Recognizing a greasy helical face with charged edges

A protein surface that mixes nonpolar side chains with charged ones sets a binder two tasks. It must cover the nonpolar atoms closely, and it must give each nearby charge either a partner or continued access to water. The target here, a four-helix bundle protein from Pseudomonadota, presents such a surface to a helical minibinder of 83 residues. All structures and binding effects described are computed estimates that experiments would have to confirm.

Target sequence: MTQKIRDHKDLEVWKKGKTLVKEIYLITAQFPPTEKYNLSSQMQRAAISIPANIAEGYMRASRKEYLQFLAIASGSASELETLIIIAAELGFIKPAQTIILSKTADDLRRMLFGLRQKLAQTPKPNTQNPIAA

Starting binder sequence: MTAEELIDKLIEIASEFAGLDEDEAKERRKLIKKASKQIKAGDEEIKQIALFLALDLLDENDVLNKDVFKKIFKIVREFKASR

Predicted structure:
């Protein structure tokens, strides 16, 4: 009865969040030492929060609880996107890297929004359920 | 349970299924502690980092499945229940 947890969209967004964490750790390692416990720390914290909340929400039996964790992950992705822009304006991130990182964070927000919308759907008001039960 | 015990339990399970020896498991514990120190992590952030690295280890070794996931979740629930 063992199944991999490969619900395609949930896993895809989690893996993308995981990749972004690794990218943020690499880029923030290049920041000035004075930012180690400031901007670097804030970006790393926001980045980790994304896949961690997706995973924790996925573990929940309640769709409502899962939606709450996905909302937190979405907020963290928005915070991270803002921090990426700030780091770029301060000259800590090259323009080409800024475009890529910002797009990744934005893509995550869009994927999380789509997943949240899909999960927020309730059973249809009439009794017409999907064919297979 | 303490944050230290959480790290130990999560890495023990993830290492068992990923086939890590004791030295490799120790390096993973060190990585969690280093990342936690970097962000001056409280208990919630330590849990998030430990969970991230444990799941990453399992995923990278293609051994992450529902049964392993449930074992990980049980530990995370126990940590929260002790708060």
């Amino acid at each position: 009865m063992t199944q991999k947890i490969r619900d395609h969209k949930d896993l895809e967004v989690w893996k993308k969040g995981k990749t972004l964490v690794k990218e943020i750790y690499l880029i923030t390692a290049q920041f000035p030492p004075t930012e180690k416990y400031n901007l670097s720390s804030q970006m790393q914290r926001a980045a980790i929060s994304i896949p961690a909340n997706i995973a924790e929400g996925y573990m929940r039996a309640s769709r409502k609880e899962y939606l709450q964790f996905l909302a937190i992950a979405s907020g963290s992705a928005s915070e991270l996107e803002t921090l990426i822009i700030i780091a770029a304006e301060l000259g800590f991130i090259k323009p080409a890297q800024t475009i890529i990182l910002s797009k990744t964070a934005d893509d995550l927000r869009r994927m999380l929004f789509g997943l949240r919308q899909k999960l927020a759907q309730t059973p249809k008001p009439n009794t017409q359920n999907p064919i297979a039960a | 349970m303490t944050a230290e015990e959480l790290i130990d339990k999560l890495i023990e399970i993830a290492s068992e299924f990923a086939g890590l020896d004791e030295d490799e498991a120790k390096e993973r514990r060190k990585l969690i502690k280093k990342a936690s120190k970097q962000i001056k992590a409280g208990d919630e952030e330590i849990k998030q980092i430990a969970l991230f690295l444990a799941l990453d280890l399992l995923d990278e070794n293609d051994v992450l499945n529902k049964d392993v996931f449930k074992k990980i979740f049980k530990i995370v629930r126990e940590f929260k229940a002790s708060r």

On the target, W14, V21, I48, P51, A52, A55, Y58 and M59 form a nonpolar stretch, bordered by the basic K15, K18, K22 and R45 and the acidic E56. The binder lays its third helix along this stretch, with its second and fourth helices on either side. Every change is made in the binder, and each variant is compared with the template, the best design so far. The starting binder is the first template.

The N65L variant is predicted to bind no differently from the template. In a binder loop, N65 rests against target T2 and Q3, and leucine keeps these neighbors while adding target K4. Elsewhere, the salt bridge from binder E45 to target R45 disappears. The polar end of the target chain seems to offer leucine little to bury, and the change is not kept.

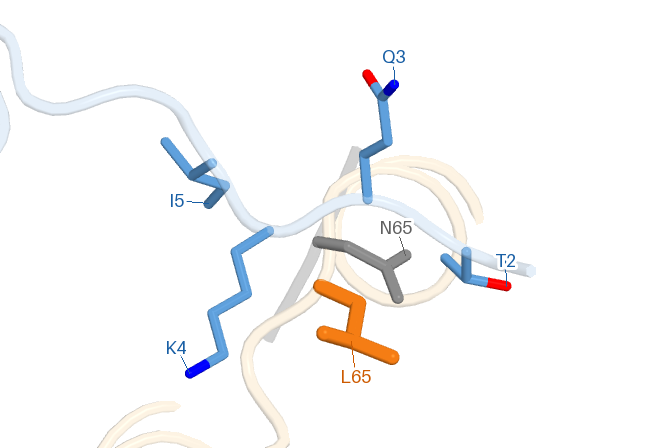
N65L beside target T2, Q3, K4 and I5, with the old side chain gray, the new one orange and the target's residues blue. Each close-up shows one of several predicted models, with close polar atoms joined by dashes; the discussion ignores those that don't recur across predictions.

Predicted binding after L55E, D59K and N65R is greatly reduced, and the model finds no reliable placement for the binder. In the template, binder L55 and D59 touch target W14, and D59 pairs with target K15 and K18. Putting a charge against the tryptophan and a lysine among lysines could each be costly, but neither can be separated from the arginine added in the loop.

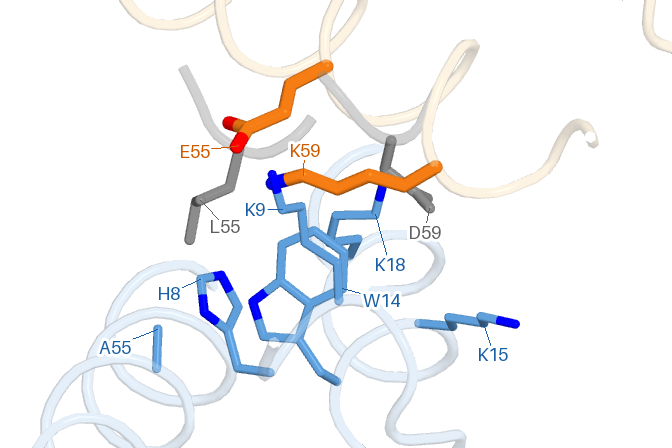
D59K and L55E near target H8, K9, W14, K15, K18 and A55.

For the variant combining K40L, D67G and K80W, computed binding is far weaker than the template's, and the docking is uncertain. Binder K40 originally lies against target Y37, K80 pairs with target E56, and D67 has no lasting partner. Tryptophan cannot replace the ion pair, and glycine may loosen the fourth helix, though the individual costs are unknown.

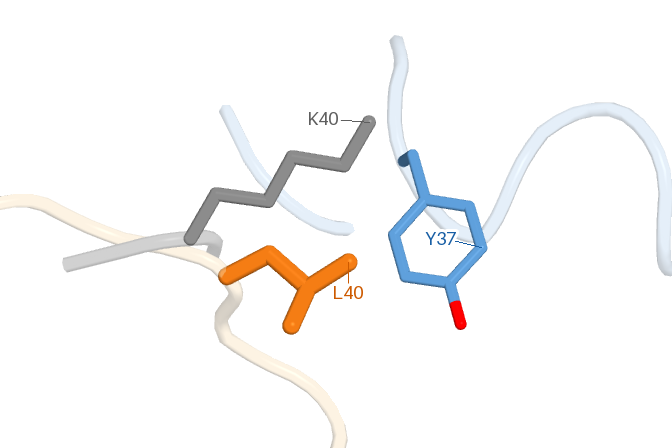
K40L beside target Y37.

After A35M, the binder is expected to bind more tightly. Alanine at this position in the second helix only grazes target Y25, whereas methionine reaches the ring and settles against it. A flexible, sulfur-containing side chain suits an aromatic face, and it probably fills space that the methyl group leaves open. This variant becomes the template.

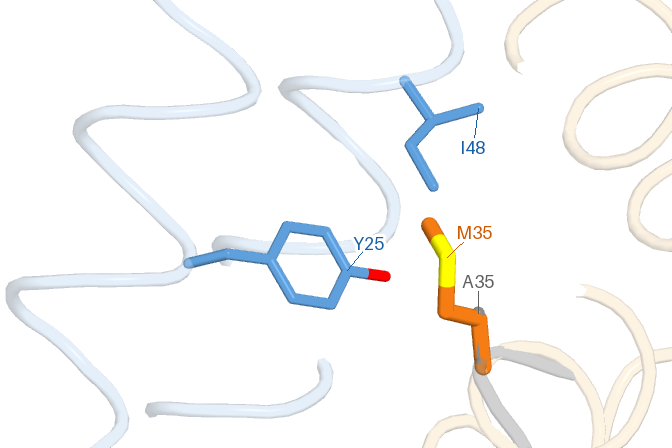
A35M with target Y25 and I48.

The combination of E45A, L51F and F52Y is computed to be strongly affinity-reducing. Alanine gives up the salt bridge to target R45. Binder F51 gains contact with target A55 and E56, while Y52 keeps its predecessor's contacts with target K18, V21 and P51, adds I48 and hydrogen-bonds to the K18 backbone. These additions evidently fail to compensate, perhaps for the lost ion pair or perhaps for the extra bulk. The template stands.

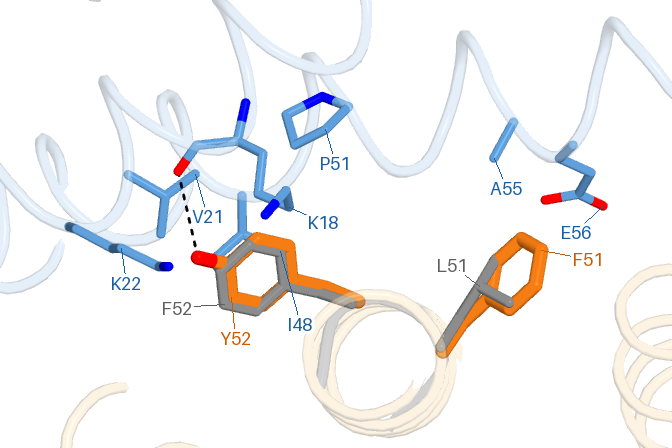
F52Y and L51F among target K18, V21, K22, I48, P51, A55 and E56.

The L55F variant is predicted to be a weaker binder than the template. Like leucine, phenylalanine touches target W14, and it also reaches target A55. The contacts alone do not explain the decline. One possibility is that the rigid ring fits awkwardly among the side chains that surround it in this template, which retains its leucine.

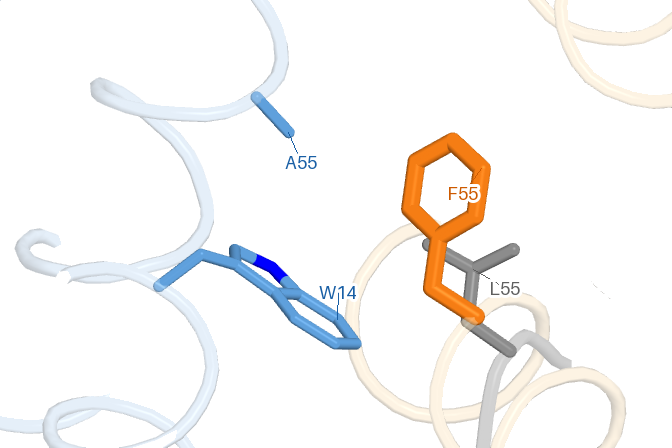
L55F with target W14 and A55.

Modelled binding after F73L is essentially unchanged. In the fourth helix, binder F73 lies against target A55, E56 and M59, which the smaller leucine only brushes. Meanwhile binder V76 meets target E56, and binder D62 pairs with target K4. These gains may offset the looser fit, suggesting that the ring is not essential here, but the template is not replaced.

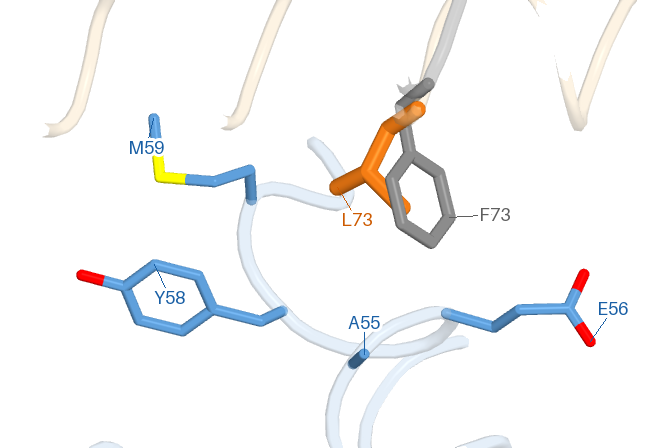
F73L near target A55, E56, Y58 and M59.

With L51F, L55H and K80R together, predicted binding falls far below that of the template, and no dependable arrangement of the complex emerges. Histidine puts a polar ring where leucine covers target W14, and phenylalanine enlarges a residue that only skims target A52 and A55. Arginine keeps the charge that pairs with target E56. The first two changes look more disruptive, though none is isolated.

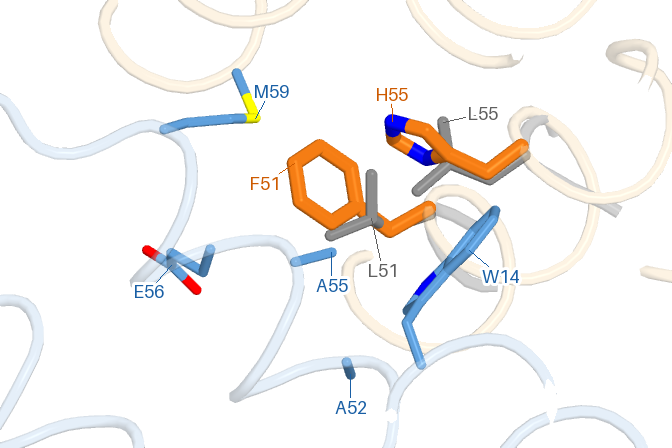
L55H and L51F near target W14, A52, A55, E56 and M59.

After K47R, D59W and F73N, the binder is expected to bind much more loosely. Binder R47 preserves the salt bridge to target E56. W59 touches target R6, W14 and K15 but cannot form aspartate's ion pairs with K15 and K18, and N73 keeps hold of target M59 while losing A55 and E56. Binder L64 also leaves target W14. The loss may reflect weaker charge pairing and nonpolar packing together.

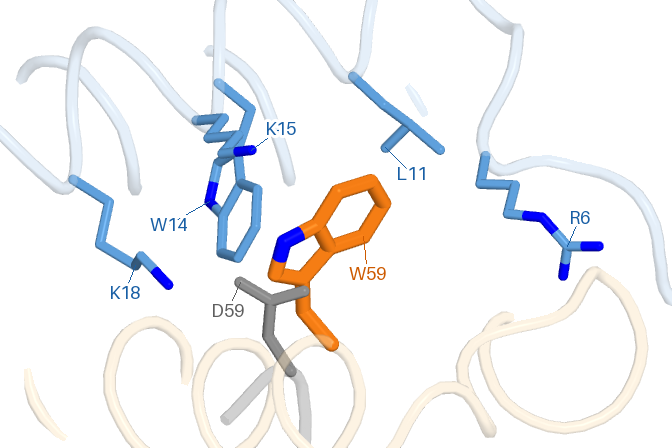
D59W among target R6, L11, W14, K15 and K18.

The set M35P, I39Y and L55A is strongly affinity-reducing in the prediction, which leaves the binder's position unresolved. Proline removes the methionine from target Y25 and may distort the second helix. Tyrosine replaces an isoleucine that fits against target S41 and R45 and hydrogen-bonds to R45 through its backbone. Alanine offers target W14 little cover. Any of these could contribute.

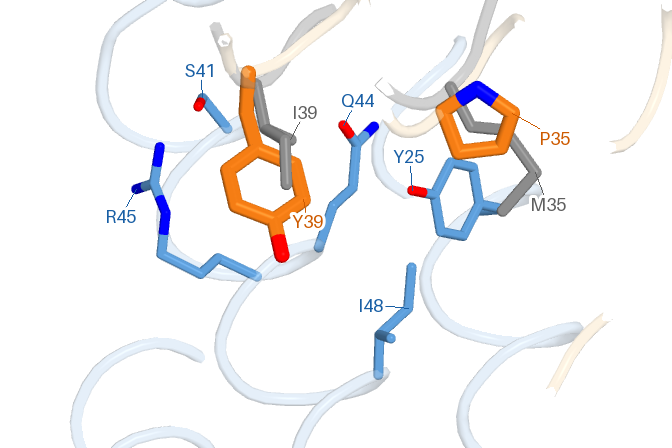
I39Y and M35P, laid onto the template's pose, with target Y25, S41, Q44, R45 and I48.

The variant carrying L51M, D56R and K66E is predicted to be a much weaker binder than the template. Binder M51 touches target A52, and E66 gains a hydrogen bond to target Y58. However, R56 sits against target K18 without the salt bridges that aspartate makes to K18 and K22, and binder E60 also loses K22. Reversing a charge beside these lysines is a plausible cause, although it is not tested alone.

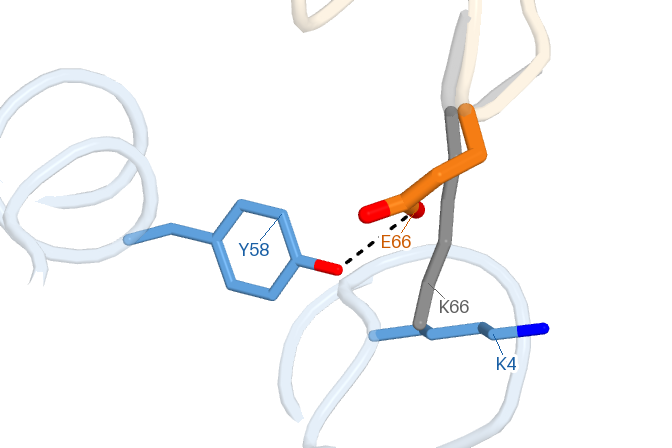
K66E near target K4 and Y58.

Computed binding after L51P is sharply reduced, with no convincing position for the binder. Leucine makes only glancing contact with target A52 and A55, so lost packing is an unlikely explanation. Proline lacks the amide hydrogen that a helix needs, and here it probably disturbs the third helix, which carries much of the interface.

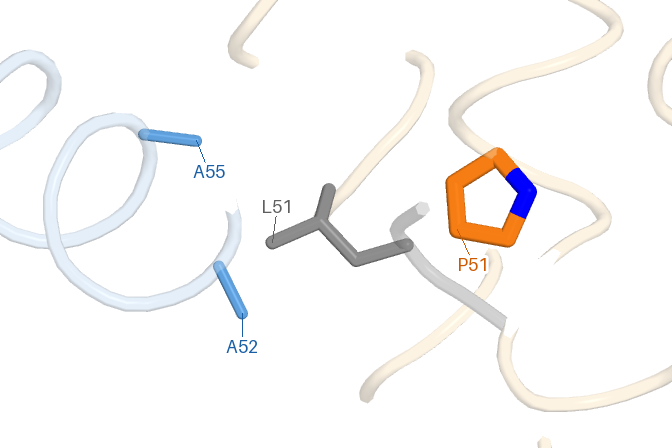
L51P beside target A52 and A55.

For F69W, predicted binding is far weaker than that of the template. Both rings touch target A55, Y58 and M59, so the differences lie elsewhere. Binder D59 loses target W14 and K15, and binder Q38 loses its packing against target K36, while binder V63 and E60 take up W14 and K15, respectively. The larger ring may be nudging the binder out of its fit.

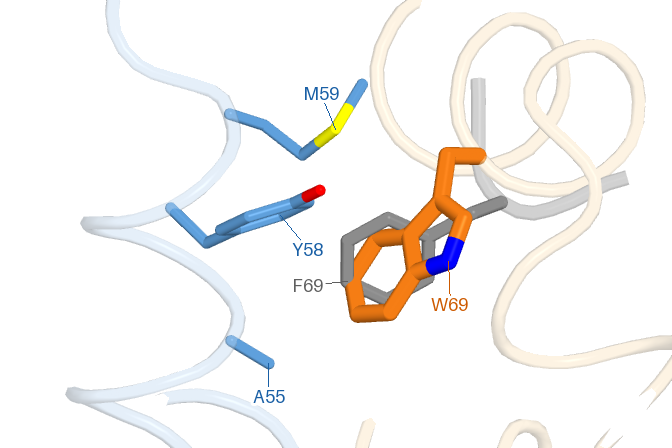
F69W with target A55, Y58 and M59.

After F52N, the binder is expected to bind more loosely. In the middle of the third helix, phenylalanine lies against target K18, V21 and P51. Asparagine stays near P51, touches target A52 and hydrogen-bonds to the backbone of target I48 and A52, but it no longer reaches K18 or V21. The new bonds probably cannot repay the cost of dehydrating an amide and uncovering nonpolar surface.

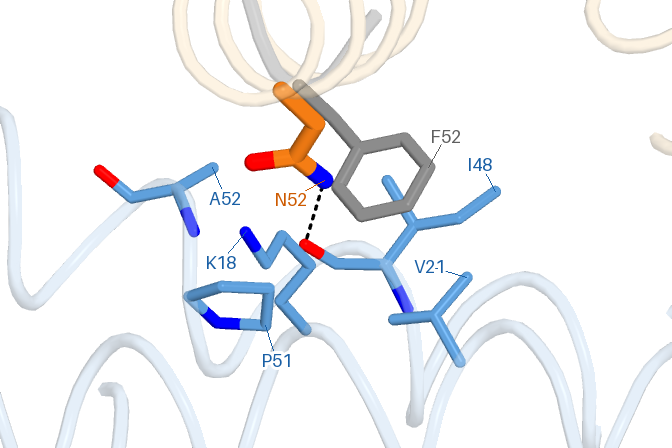
F52N among target K18, V21, I48, P51 and A52.

Q48F is computed to be strongly affinity-reducing. Glutamine and phenylalanine both rest on target A52, so the contacts give no clear reason. With polar target S49, N53 and E56 nearby, a slender, polar side chain may be easier to accommodate than a ring.

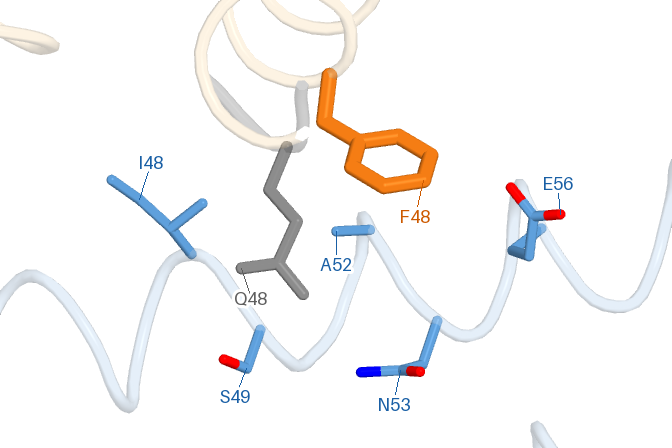
Q48F near target I48, S49, A52, N53 and E56.

The L51M variant is predicted to match the template in binding. Methionine reaches target E56, where leucine only skims A52 and A55, and binder D62 gains a salt bridge to target K4. The position thus appears to tolerate a flexible side chain, which points to D56R or K66E in the earlier combination containing L51M. The template keeps leucine.

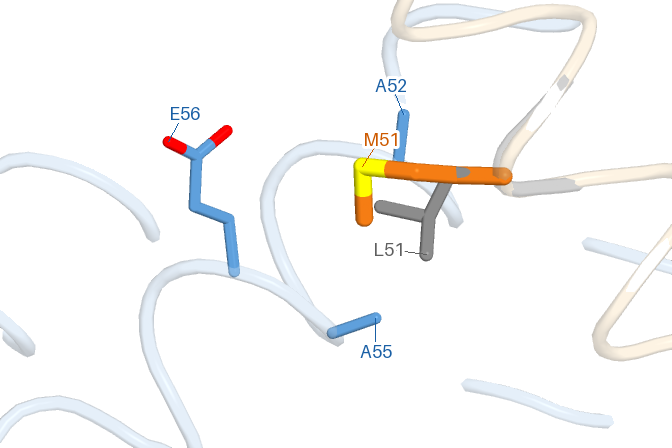
L51M with target A52, A55 and E56.

Predicted binding after L55F, D59V and F69G is improved, and the binder shifts on the target. Binder F55 now nestles among target L11, W14, A55, Y58 and M59, taking over surface that binder F69 covers in the template, while G69 scarcely reaches M59. V59 stays on target W14 but gives up the ion pairs with K15 and K18. In the new position, binder L51 meets target A55 and E56 and binder I39 meets target Q44, while binder Q38 leaves target K36.

Since L55F alone is predicted to weaken binding, its effect evidently depends on its neighbors. Removing the ring at binder position 69 may make room for the one at 55, although the shares of F69G and D59V are not separated. All three changes enter the template.

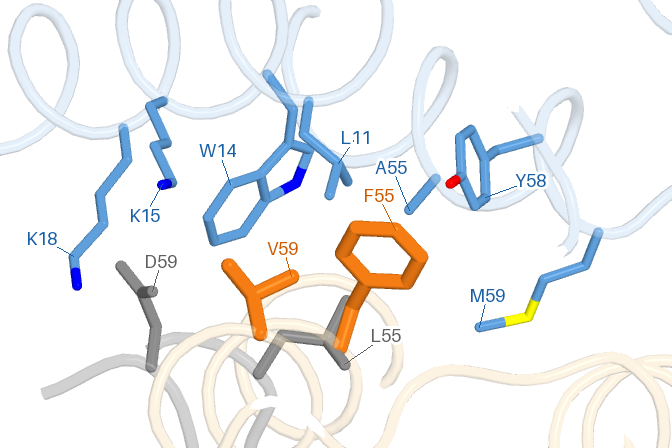
L55F and D59V among target L11, W14, K15, K18, A55, Y58 and M59.

With E45K, L64K and K80R, computed binding is far weaker than the template's, and the complex has no trustworthy geometry. E45K turns the partner of target R45 into a like charge, and L64K puts a charge where leucine touches target Y58. K80R preserves the charge facing target E56. The first two are the likelier causes, but this remains an inference.

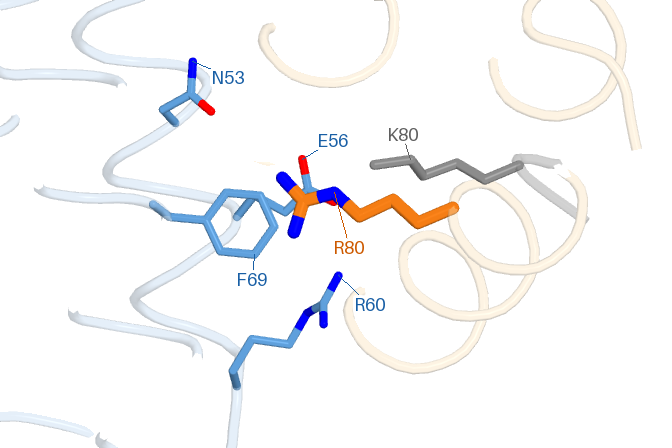
K80R, laid onto the template's pose, with target N53, E56, R60 and F69.

The best design overall carries A35M, L55F, D59V and F69G. It is predicted to bind far better than the starting binder, and its interface is modelled with confidence.

Final binder sequence: MTAEELIDKLIEIASEFAGLDEDEAKERRKLIKKMSKQIKAGDEEIKQIALFLAFDLLVENDVLNKDVGKKIFKIVREFKASR

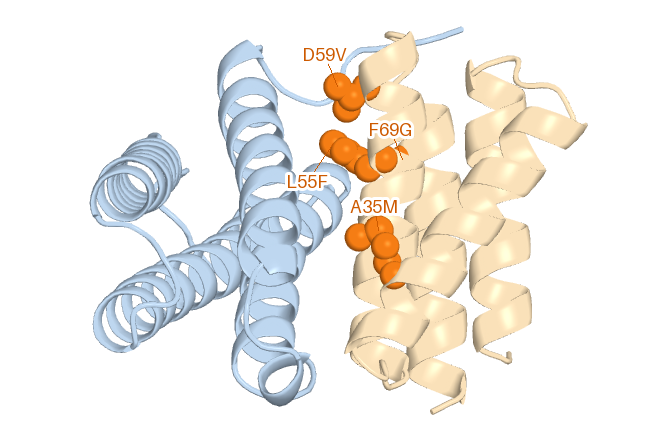
The whole final complex, with the target pale blue, the binder pale orange and the side chains that differ from the start as orange spheres.

The predictions favor a closely fitted nonpolar center on the binder's third helix. Binder position 52 suits phenylalanine, lying over target K18, V21 and P51. Position 55 suits another phenylalanine, between target W14, Y58 and M59, when accompanied by valine at 59 and glycine at 69. On the second helix, methionine at 35 extends the packing to target Y25 and I48. Binder positions 65 and 73 each accept leucine with little predicted effect, as 51 accepts methionine.

Around this center, the favored design keeps complementary charges: binder E45 faces target R45, D56 and E60 face target K18, and K47 and K80 face target E56. Support for these pairs comes from combined changes, and the replacement of D59 shows that not every salt bridge is needed. The predictions argue against proline in the third helix, asparagine at binder position 52, phenylalanine at 48, tryptophan at 69 and, less directly, positive charges facing the target's basic edge. A large side chain appears to help only where the surrounding residues leave it room.